The target is the phage gp6-like head-tail connector protein from Parvibacter caecicola. Its site is a surface of helices and neighbouring loops, and the binder is a nanobody (VHH).

Target sequence: MAAQLGELDAADIPDELLFDHFRIDPEYEEPASLDFARACRAAAYDHVREAYGIDEQTMSAHPSIAIAVLAVARDMFDNRDMEGRAHSNRTVEAVMSSFDFNLI

Starting nanobody: QVQLVESGGGLVQAGGSLRLSCAASESISRFPLLGWFRQAPGPEREFVATILRSSGEKYYRNSVKGRFTISRDNAKNTVYLQMNNMKPEDTAVYYCAAYRPSGRTVLELFWYWGQGTQVTVSS

Backbone model:
Amino acid sequence: MAAQLGELDAADIPDELLFDHFRIDPEYEEPASLDFARACRAAAYDHVREAYGIDEQTMSAHPSIAIAVLAVARDMFDNRDMEGRAHSNRTVEAVMSSFDFNLI
Amino acid sequence: QVQLVESGGGLVQAGGSLRLSCAASESISRFPLLGWFRQAPGPEREFVATILRSSGEKYYRNSVKGRFTISRDNAKNTVYLQMNNMKPEDTAVYYCAAYRPSGRTVLELFWYWGQGTQVTVSS
């Protein structure tokens, strides 16, 4: 069951949505990976807020920012491998460019 | 280029303690995630612990909660892992790892890893 995007709060993304976004099943996934996914969610929130200078009220007021937080969190989670791949996250680009345009 | 150097690994009896250190070549305030992973023979690297840049909030894999403590010293650009009541299942190569964005944006994201330090817990 997918959560409604219009009701998302970047500061309160539920575990079920986090795991669904990461395409991991909490019943079968290694417990340490679930714990790390939660850490990625928290770190992504802090990073988006600080990198773009967004106050906490604004972070919660715009569900699209929650999507960017999820996208950053997934990048943290997926790109741990030693191969050193760089990539652009197109979802974050789209959300933050449009949002930054509207905020500036 | 971020460099991470682990130290403090070694051989310890079950029930014993070790303290790992990870010195970073730049300010650890630049790392949204900074922490520890481990790799036992066979399985992939597993998350152990991290400390968040801004809040200082700590996250642990469940199996080490109450036994391991992560901490940091921003002035020394160092993160620590205090490992108490160690068990044979804690035997692994322990890696310091940092997530360091490569600019102002989150669009070019890199993980940096240390070379690892061996921890062996004998039964």
């Amino acid at each position: 069951m997918a959560a409604q995007l219009g009701e998302l709060d970047a500061a309160d993304i539920p575990d079920e949505l986090l795991f669904d976004h990461f395409r991991i099943d909490p019943e079968y996934e290694e417990p340490a990976s679930l714990d790390f996914a939660r850490a990625c969610r928290a770190a992504a929130y802090d990073h988006v807020r600080e990198a773009y200078g967004i106050d906490e009220q604004t972070m919660s007021a715009h569900p699209s920012i929650a999507i960017a937080v999820l996208a950053v969190a997934r990048d943290m989670f997926d790109n741990r491998d030693m191969e050193g791949r760089a990539h652009s996250n197109r979802t974050v680009e789209a959300v933050m460019s449009s949002f930054d345009f509207n905020l500036i | 280029q971020v460099q991470l150097v682990e130290s403090g690994g070694g051989l310890v009896q079950a029930g014993g303690s070790l303290r790992l250190s990870c010195a970073a070549s730049e300010s650890i305030s630049r790392f949204p995630l900074l922490g520890w992973f481990r790799q036992a023979p066979g399985p992939e690297r597993e998350f152990v612990a991290t400390i968040l840049r801004s809040s200082g909030e700590k996250y642990y894999r469940n199996s080490v909660k109450g036994r391991f403590t992560i901490s940091r010293d921003n002035a020394k650009n160092t993160v620590y892992l205090q490992m108490n009541n160690m068990k044979p299942e804690d035997t692994a190569v322990y890696y310091c790892a940092a997530y360091r964005p490569s600019g102002r944006t989150v669009l070019e994201l890199f993980w940096y890893w240390g070379q690892g330090t061996q921890v062996t817990v004998s039964s």

All structures here are computed, and every outcome is an assessment of the modelled interface, not a measurement. Numbering is sequential along each chain rather than by an antibody scheme. Changes are always made to the nanobody, and each design is built on and compared with the reference, the best design so far.

## Design 1: CDR3

What does a proline in CDR3, L109→P, do to the starting nanobody?

Result: The change is predicted to be tolerated, with no clear gain. Leucine rests against target D75, whereas proline only grazes target R85, so that leucine contact seems dispensable. The reference stays.

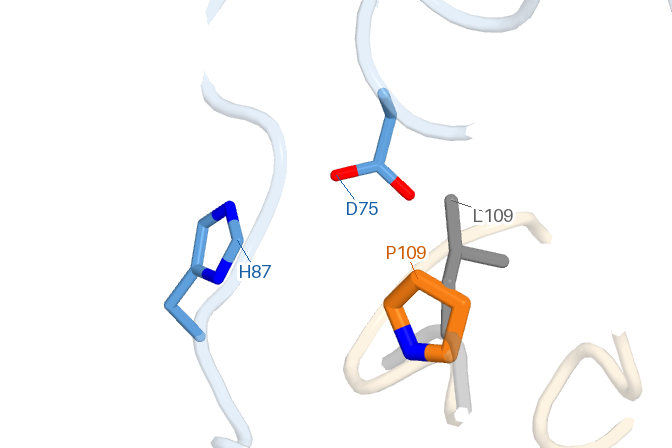
L109→P near target D75 and H87, with the old side chain gray, the new one orange and target residues blue. Dashes in these pictures mark polar contacts in a single prediction; the text counts only contacts that most of the models share.

## Design 2: Polar residues in CDR3

How do P101→S and E108→N fare together?

Result: The pair is predicted to be advantageous and enters the reference. Serine touches target H47 more lightly than proline does, while position 108 still just brushes target H87. Elsewhere, binder R53, S54 and W111 gain hydrogen bonds to target H47, D46 and G84, respectively. The loops may settle better, but neither change can be credited alone.

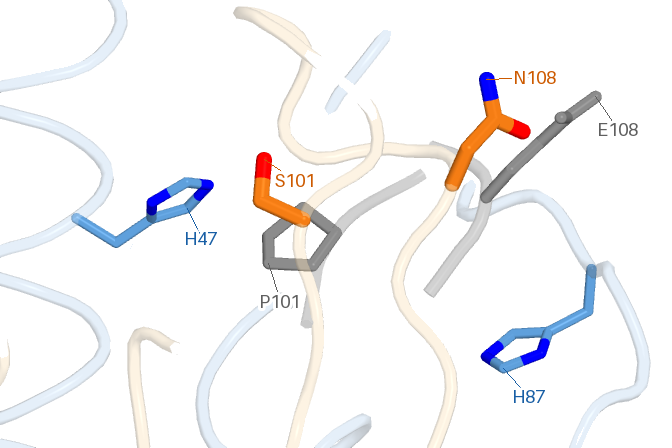
P101→S and E108→N with target H47 and H87.

## Design 3: CDR1 and CDR3

What if P32→Y in CDR1 accompanies L109→P?

Result: This is predicted to be severely damaging. Tyrosine keeps proline's contact with target H47, and P109 meets target D75 and H87 more closely than leucine. However, binder L33 loses target F36 and M76, and binder R53 loses its hydrogen bond to target H47. These losses may outweigh the gains.

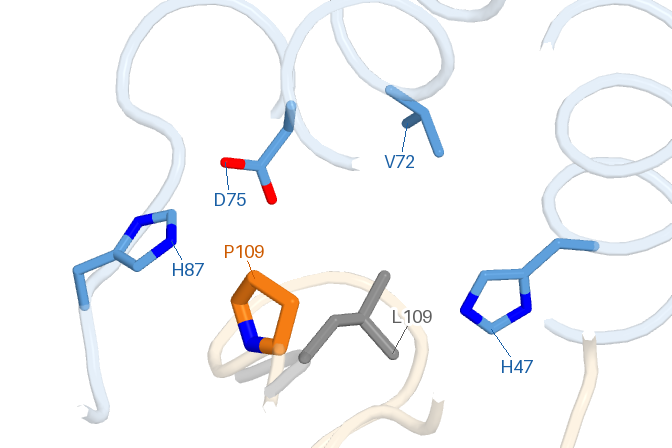
L109→P with target H47, V72, D75 and H87.

## Design 4: Position 32

What does P32→Y do alone?

Result: It too is predicted to be severely damaging. Either ring lies against target H47, but with tyrosine the hydrogen bonds from binder R53 to target H47 and from the binder S54 backbone to target D46 disappear. The compact, rigid proline plausibly helps seat the neighbouring CDR2.

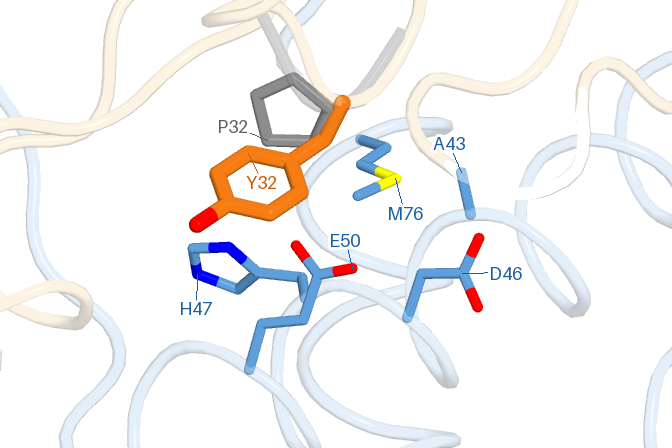
P32→Y among target A43, D46, H47, E50 and M76.

## Design 5: Position 107

Does a positive charge, L107→R, make a difference?

Result: The prediction is that it is tolerated, leaving the reference in place. Arginine retains leucine's packing against target E93 and adds a salt bridge to it. The cost of drawing both charges out of water may cancel their attraction.

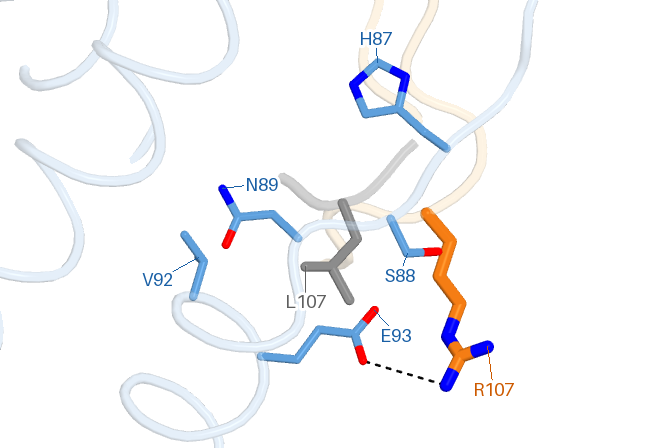
L107→R beside target H87, V92 and E93.

## Design 6: Two arginines

What follows from R53→D and R104→L?

Result: Together they are predicted to be damaging. Binder R53 offers a hydrogen bond to target H47 and a salt bridge to target E50; aspartate gives up both and brings like charges together. Position 104 trades glancing contacts for packing against target I104. Repulsion is a likely cause, though it is not isolated.

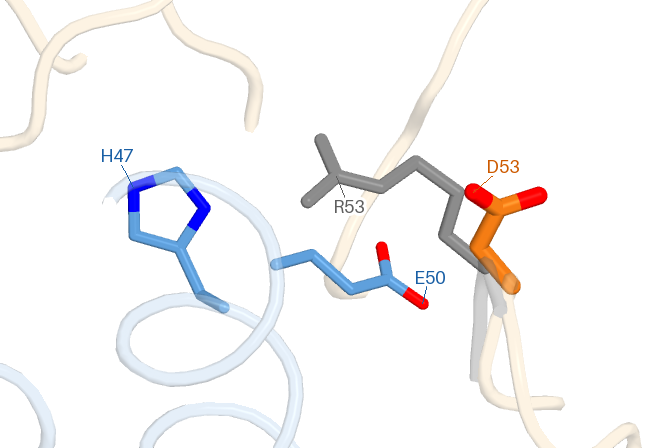
R53→D with target H47 and E50.

## Design 7: Positions 32 and 107

How does P32→Y behave alongside L107→R?

Result: The combination is predicted to be damaging. Arginine again pairs with target E93 and tyrosine still meets target H47, but the same two CDR2 hydrogen bonds vanish as with tyrosine alone. The salt bridge apparently cannot compensate fully.

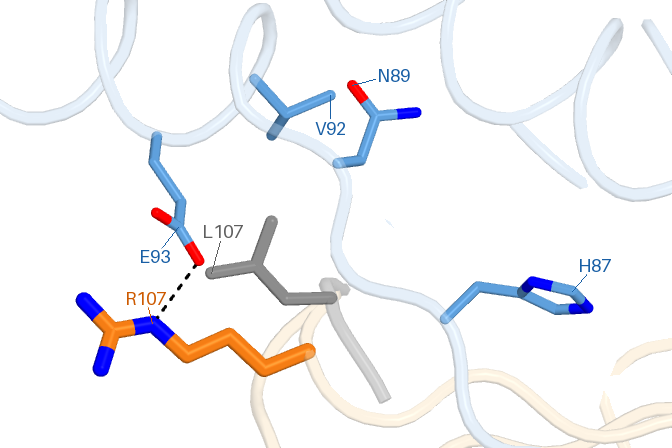
L107→R with target H87, N89, V92 and E93.

## Design 8: Rings in CDR3

What about T105→P with L109→Y?

Result: These are predicted to be tolerated, and neither is carried forward. Both old residues touch the target only lightly. Proline now rests on target A51 and Y52, and tyrosine hydrogen-bonds to target H47. Binder L107 loses its packing against target E93, perhaps offsetting those gains.

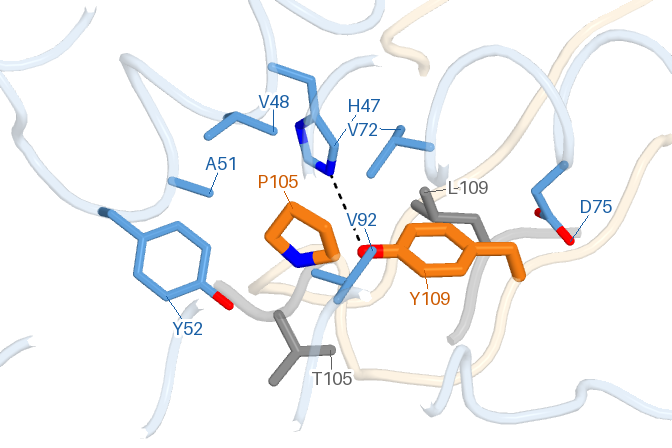
T105→P and L109→Y near target H47, A51, Y52 and D75.

## Design 9: Phenylalanine in CDR1

How does P32→F, an aromatic ring without tyrosine's hydroxyl, compare with the reference?

Result: Phenylalanine is predicted to be damaging. It touches target H47 as proline does, yet binder R53 again loses its hydrogen bond to that histidine. This points to bulk, or the loss of proline's backbone constraint, beyond any effect of the hydroxyl.

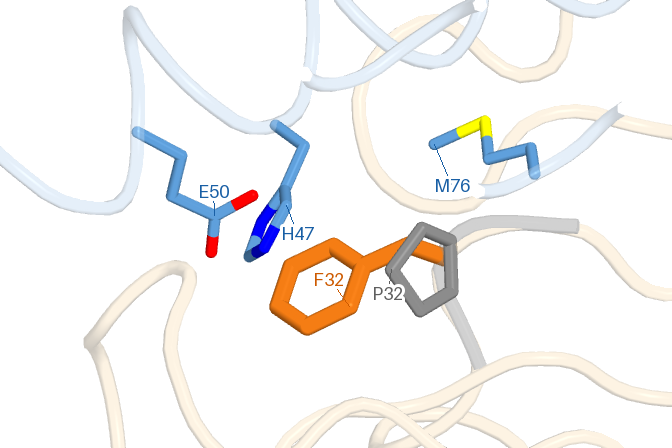
P32→F with target H47, E50 and M76.

## Design 10: Position 54

What happens with S54→N, a longer polar side chain in CDR2?

Result: It is predicted to be tolerated, and the reference keeps serine. Asparagine preserves the backbone hydrogen bond to target D46 and adds bonds and packing there, but exchanges serine's hydrogen bond to target E50 for simple contact. The trade appears even.

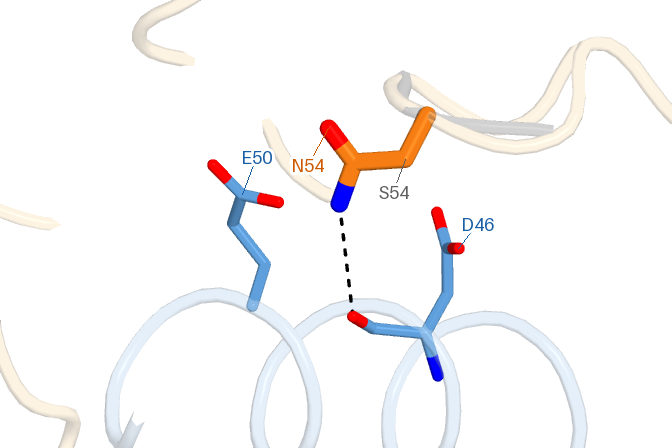
S54→N with target D46 and E50.

## Design 11: All three loops

Where do P32→Y, L52→I and L109→P lead?

Result: The trio is predicted to be damaging. Tyrosine spreads from target H47 onto D46 and E50, and isoleucine adds target A39 to leucine's A42 and A43. Yet binder L33 and R53 lose the same contacts as in design 3. Tyrosine is the main suspect, given its effect alone.

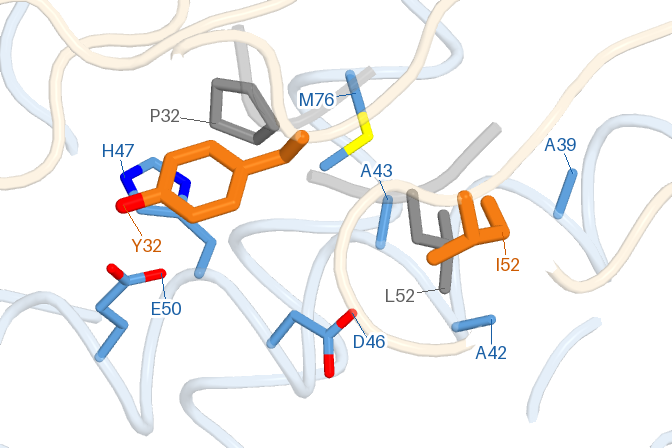
L52→I and P32→Y along target A39, A42, A43, D46, H47 and E50.

## Design 12: Position 52

How does the interface respond to L52→H?

Result: Histidine is predicted to be severely damaging. It covers target A42 and A43, as leucine does, and reaches A39. Binder L33 parts from target M76, and the binder S54 backbone releases target D46, although other contacts form. Alanine side chains offer no hydrogen-bond partners, so this patch probably suits a polar ring poorly.

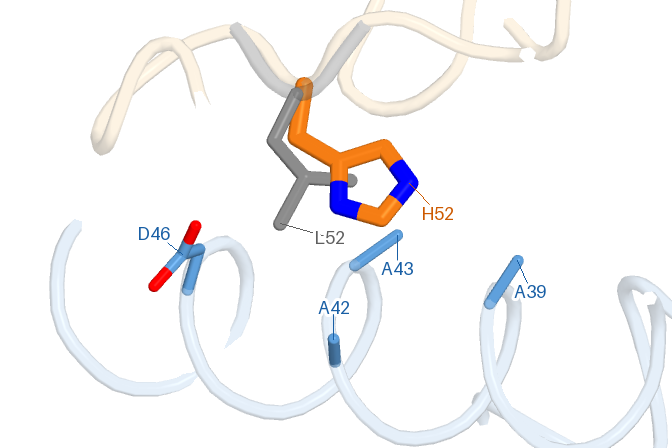
L52→H with target A39, A42, A43 and D46.

## Design 13: Smaller side chains

What is the effect of L52→V, R104→K and L107→T?

Result: The set is predicted to be tolerated, without displacing the reference. Valine keeps target A42 and A43 and adds D46. Lysine finds no lasting partner where arginine makes only faint contact, and threonine gives up target E93 to skim H87. Positions 104 and 107 seem fairly permissive.

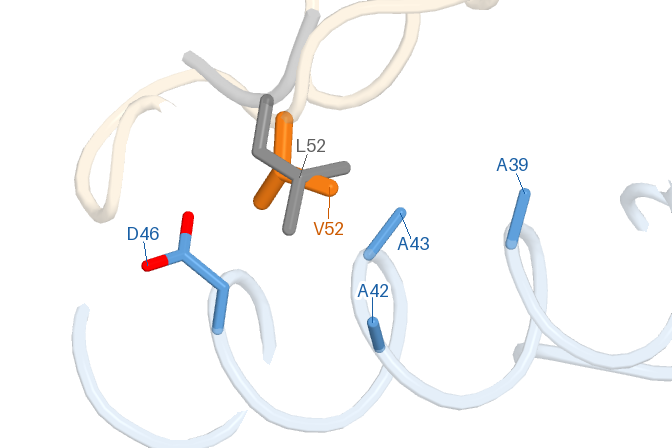
L52→V with target A39, A42, A43 and D46.

## Design 14: CDR2 and CDR3

What comes of combining L52→I, S54→N and L109→P?

Result: This design is predicted to be advantageous and becomes the reference. Isoleucine holds target A42 and A43 and extends to D46. Asparagine keeps serine's bonds to target D46 and E50 and adds a side-chain bond to D46. Proline, like leucine, makes only light contact. Since S54→N and L109→P are each neutral alone on their respective references, the benefit may come from isoleucine or from the combination.

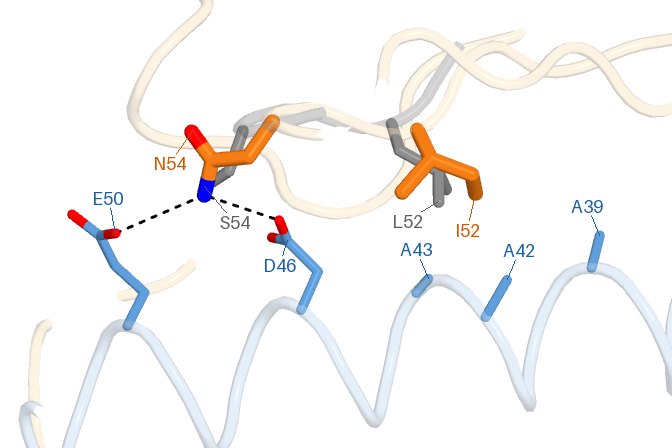
L52→I and S54→N with target A42, A43, D46 and E50.

## Design 15: Two tyrosines and an amide

How do P32→Y, L107→N and F110→Y affect this reference?

Result: They are predicted to be damaging. Binder Y32 keeps target H47 and hydrogen-bonds to E50. Where contacts are faint in the reference, binder N107 now bonds to target N89 and E93, and binder Y110 lies along target G84 to A86. However, binder I52 loses target D46, and binder Y99 loses its hydrogen bond to target D75. Replacing P32 is again the likely cause, though the other changes may contribute.

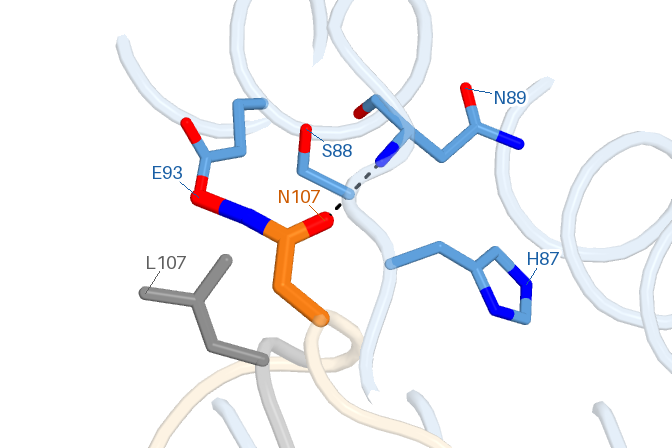
L107→N near target H87, S88, N89 and E93, with the old binder laid onto the new pose.

## Design 16: Position 33

What does an aromatic ring at the adjacent CDR1 position, L33→F, do?

Result: The change is predicted to be advantageous and is kept. Leucine touches target F36, C40 and A43; phenylalanine retains F36 and A43. Binder F47, Y99 and V106 gain packing against target A39, H47 and V48, respectively. The ring may fill this nonpolar patch better, though its own contacts do not explain the gain.

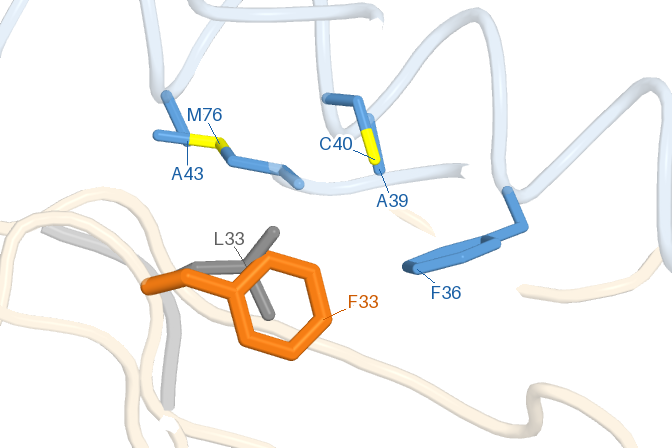
L33→F among target F36, A39, C40, A43 and M76.

## What this target wants

Design 16 is the best overall, predicted to be strongly advantageous over the start, with a confidently modelled interface. It carries L33→F, L52→I, S54→N, P101→S, E108→N and L109→P.

Final nanobody: QVQLVESGGGLVQAGGSLRLSCAASESISRFPFLGWFRQAPGPEREFVATIIRNSGEKYYRNSVKGRFTISRDNAKNTVYLQMNNMKPEDTAVYYCAAYRSSGRTVLNPFWYWGQGTQVTVSS

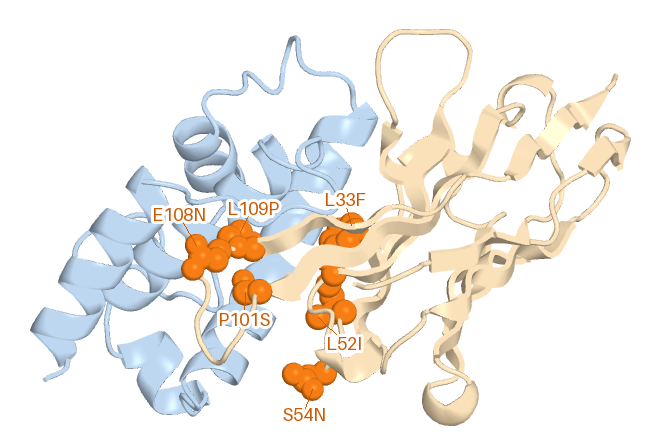
The final complex, with the target pale blue, the binder pale orange and side chains that differ from the start as orange spheres.

The predictions favor an aromatic cluster around target F36, made of binder F33, F37, F47 and W111. Nearby, binder W111 and W113 hydrogen-bond to the target backbone at M76 and R80, while binder V106 nestles against target V48, Y52, V72 and M96. Of these binder positions, only 33 is tested by a change.

In CDR2, they favor an aliphatic residue at 52 over target A42 and A43, with arginine at 53 and a hydrogen-bond donor at 54 facing the acidic target D46 and E50. Beside target H47, they favor keeping binder P32, with S101 supported only as a pair with N108. Binder positions 104, 107 and 109 appear to accept varied side chains.

They disfavor aromatic residues at binder position 32, histidine at 52 and probably a negative charge at 53. A new local contact is expected to help little if the surrounding interface loses its fit.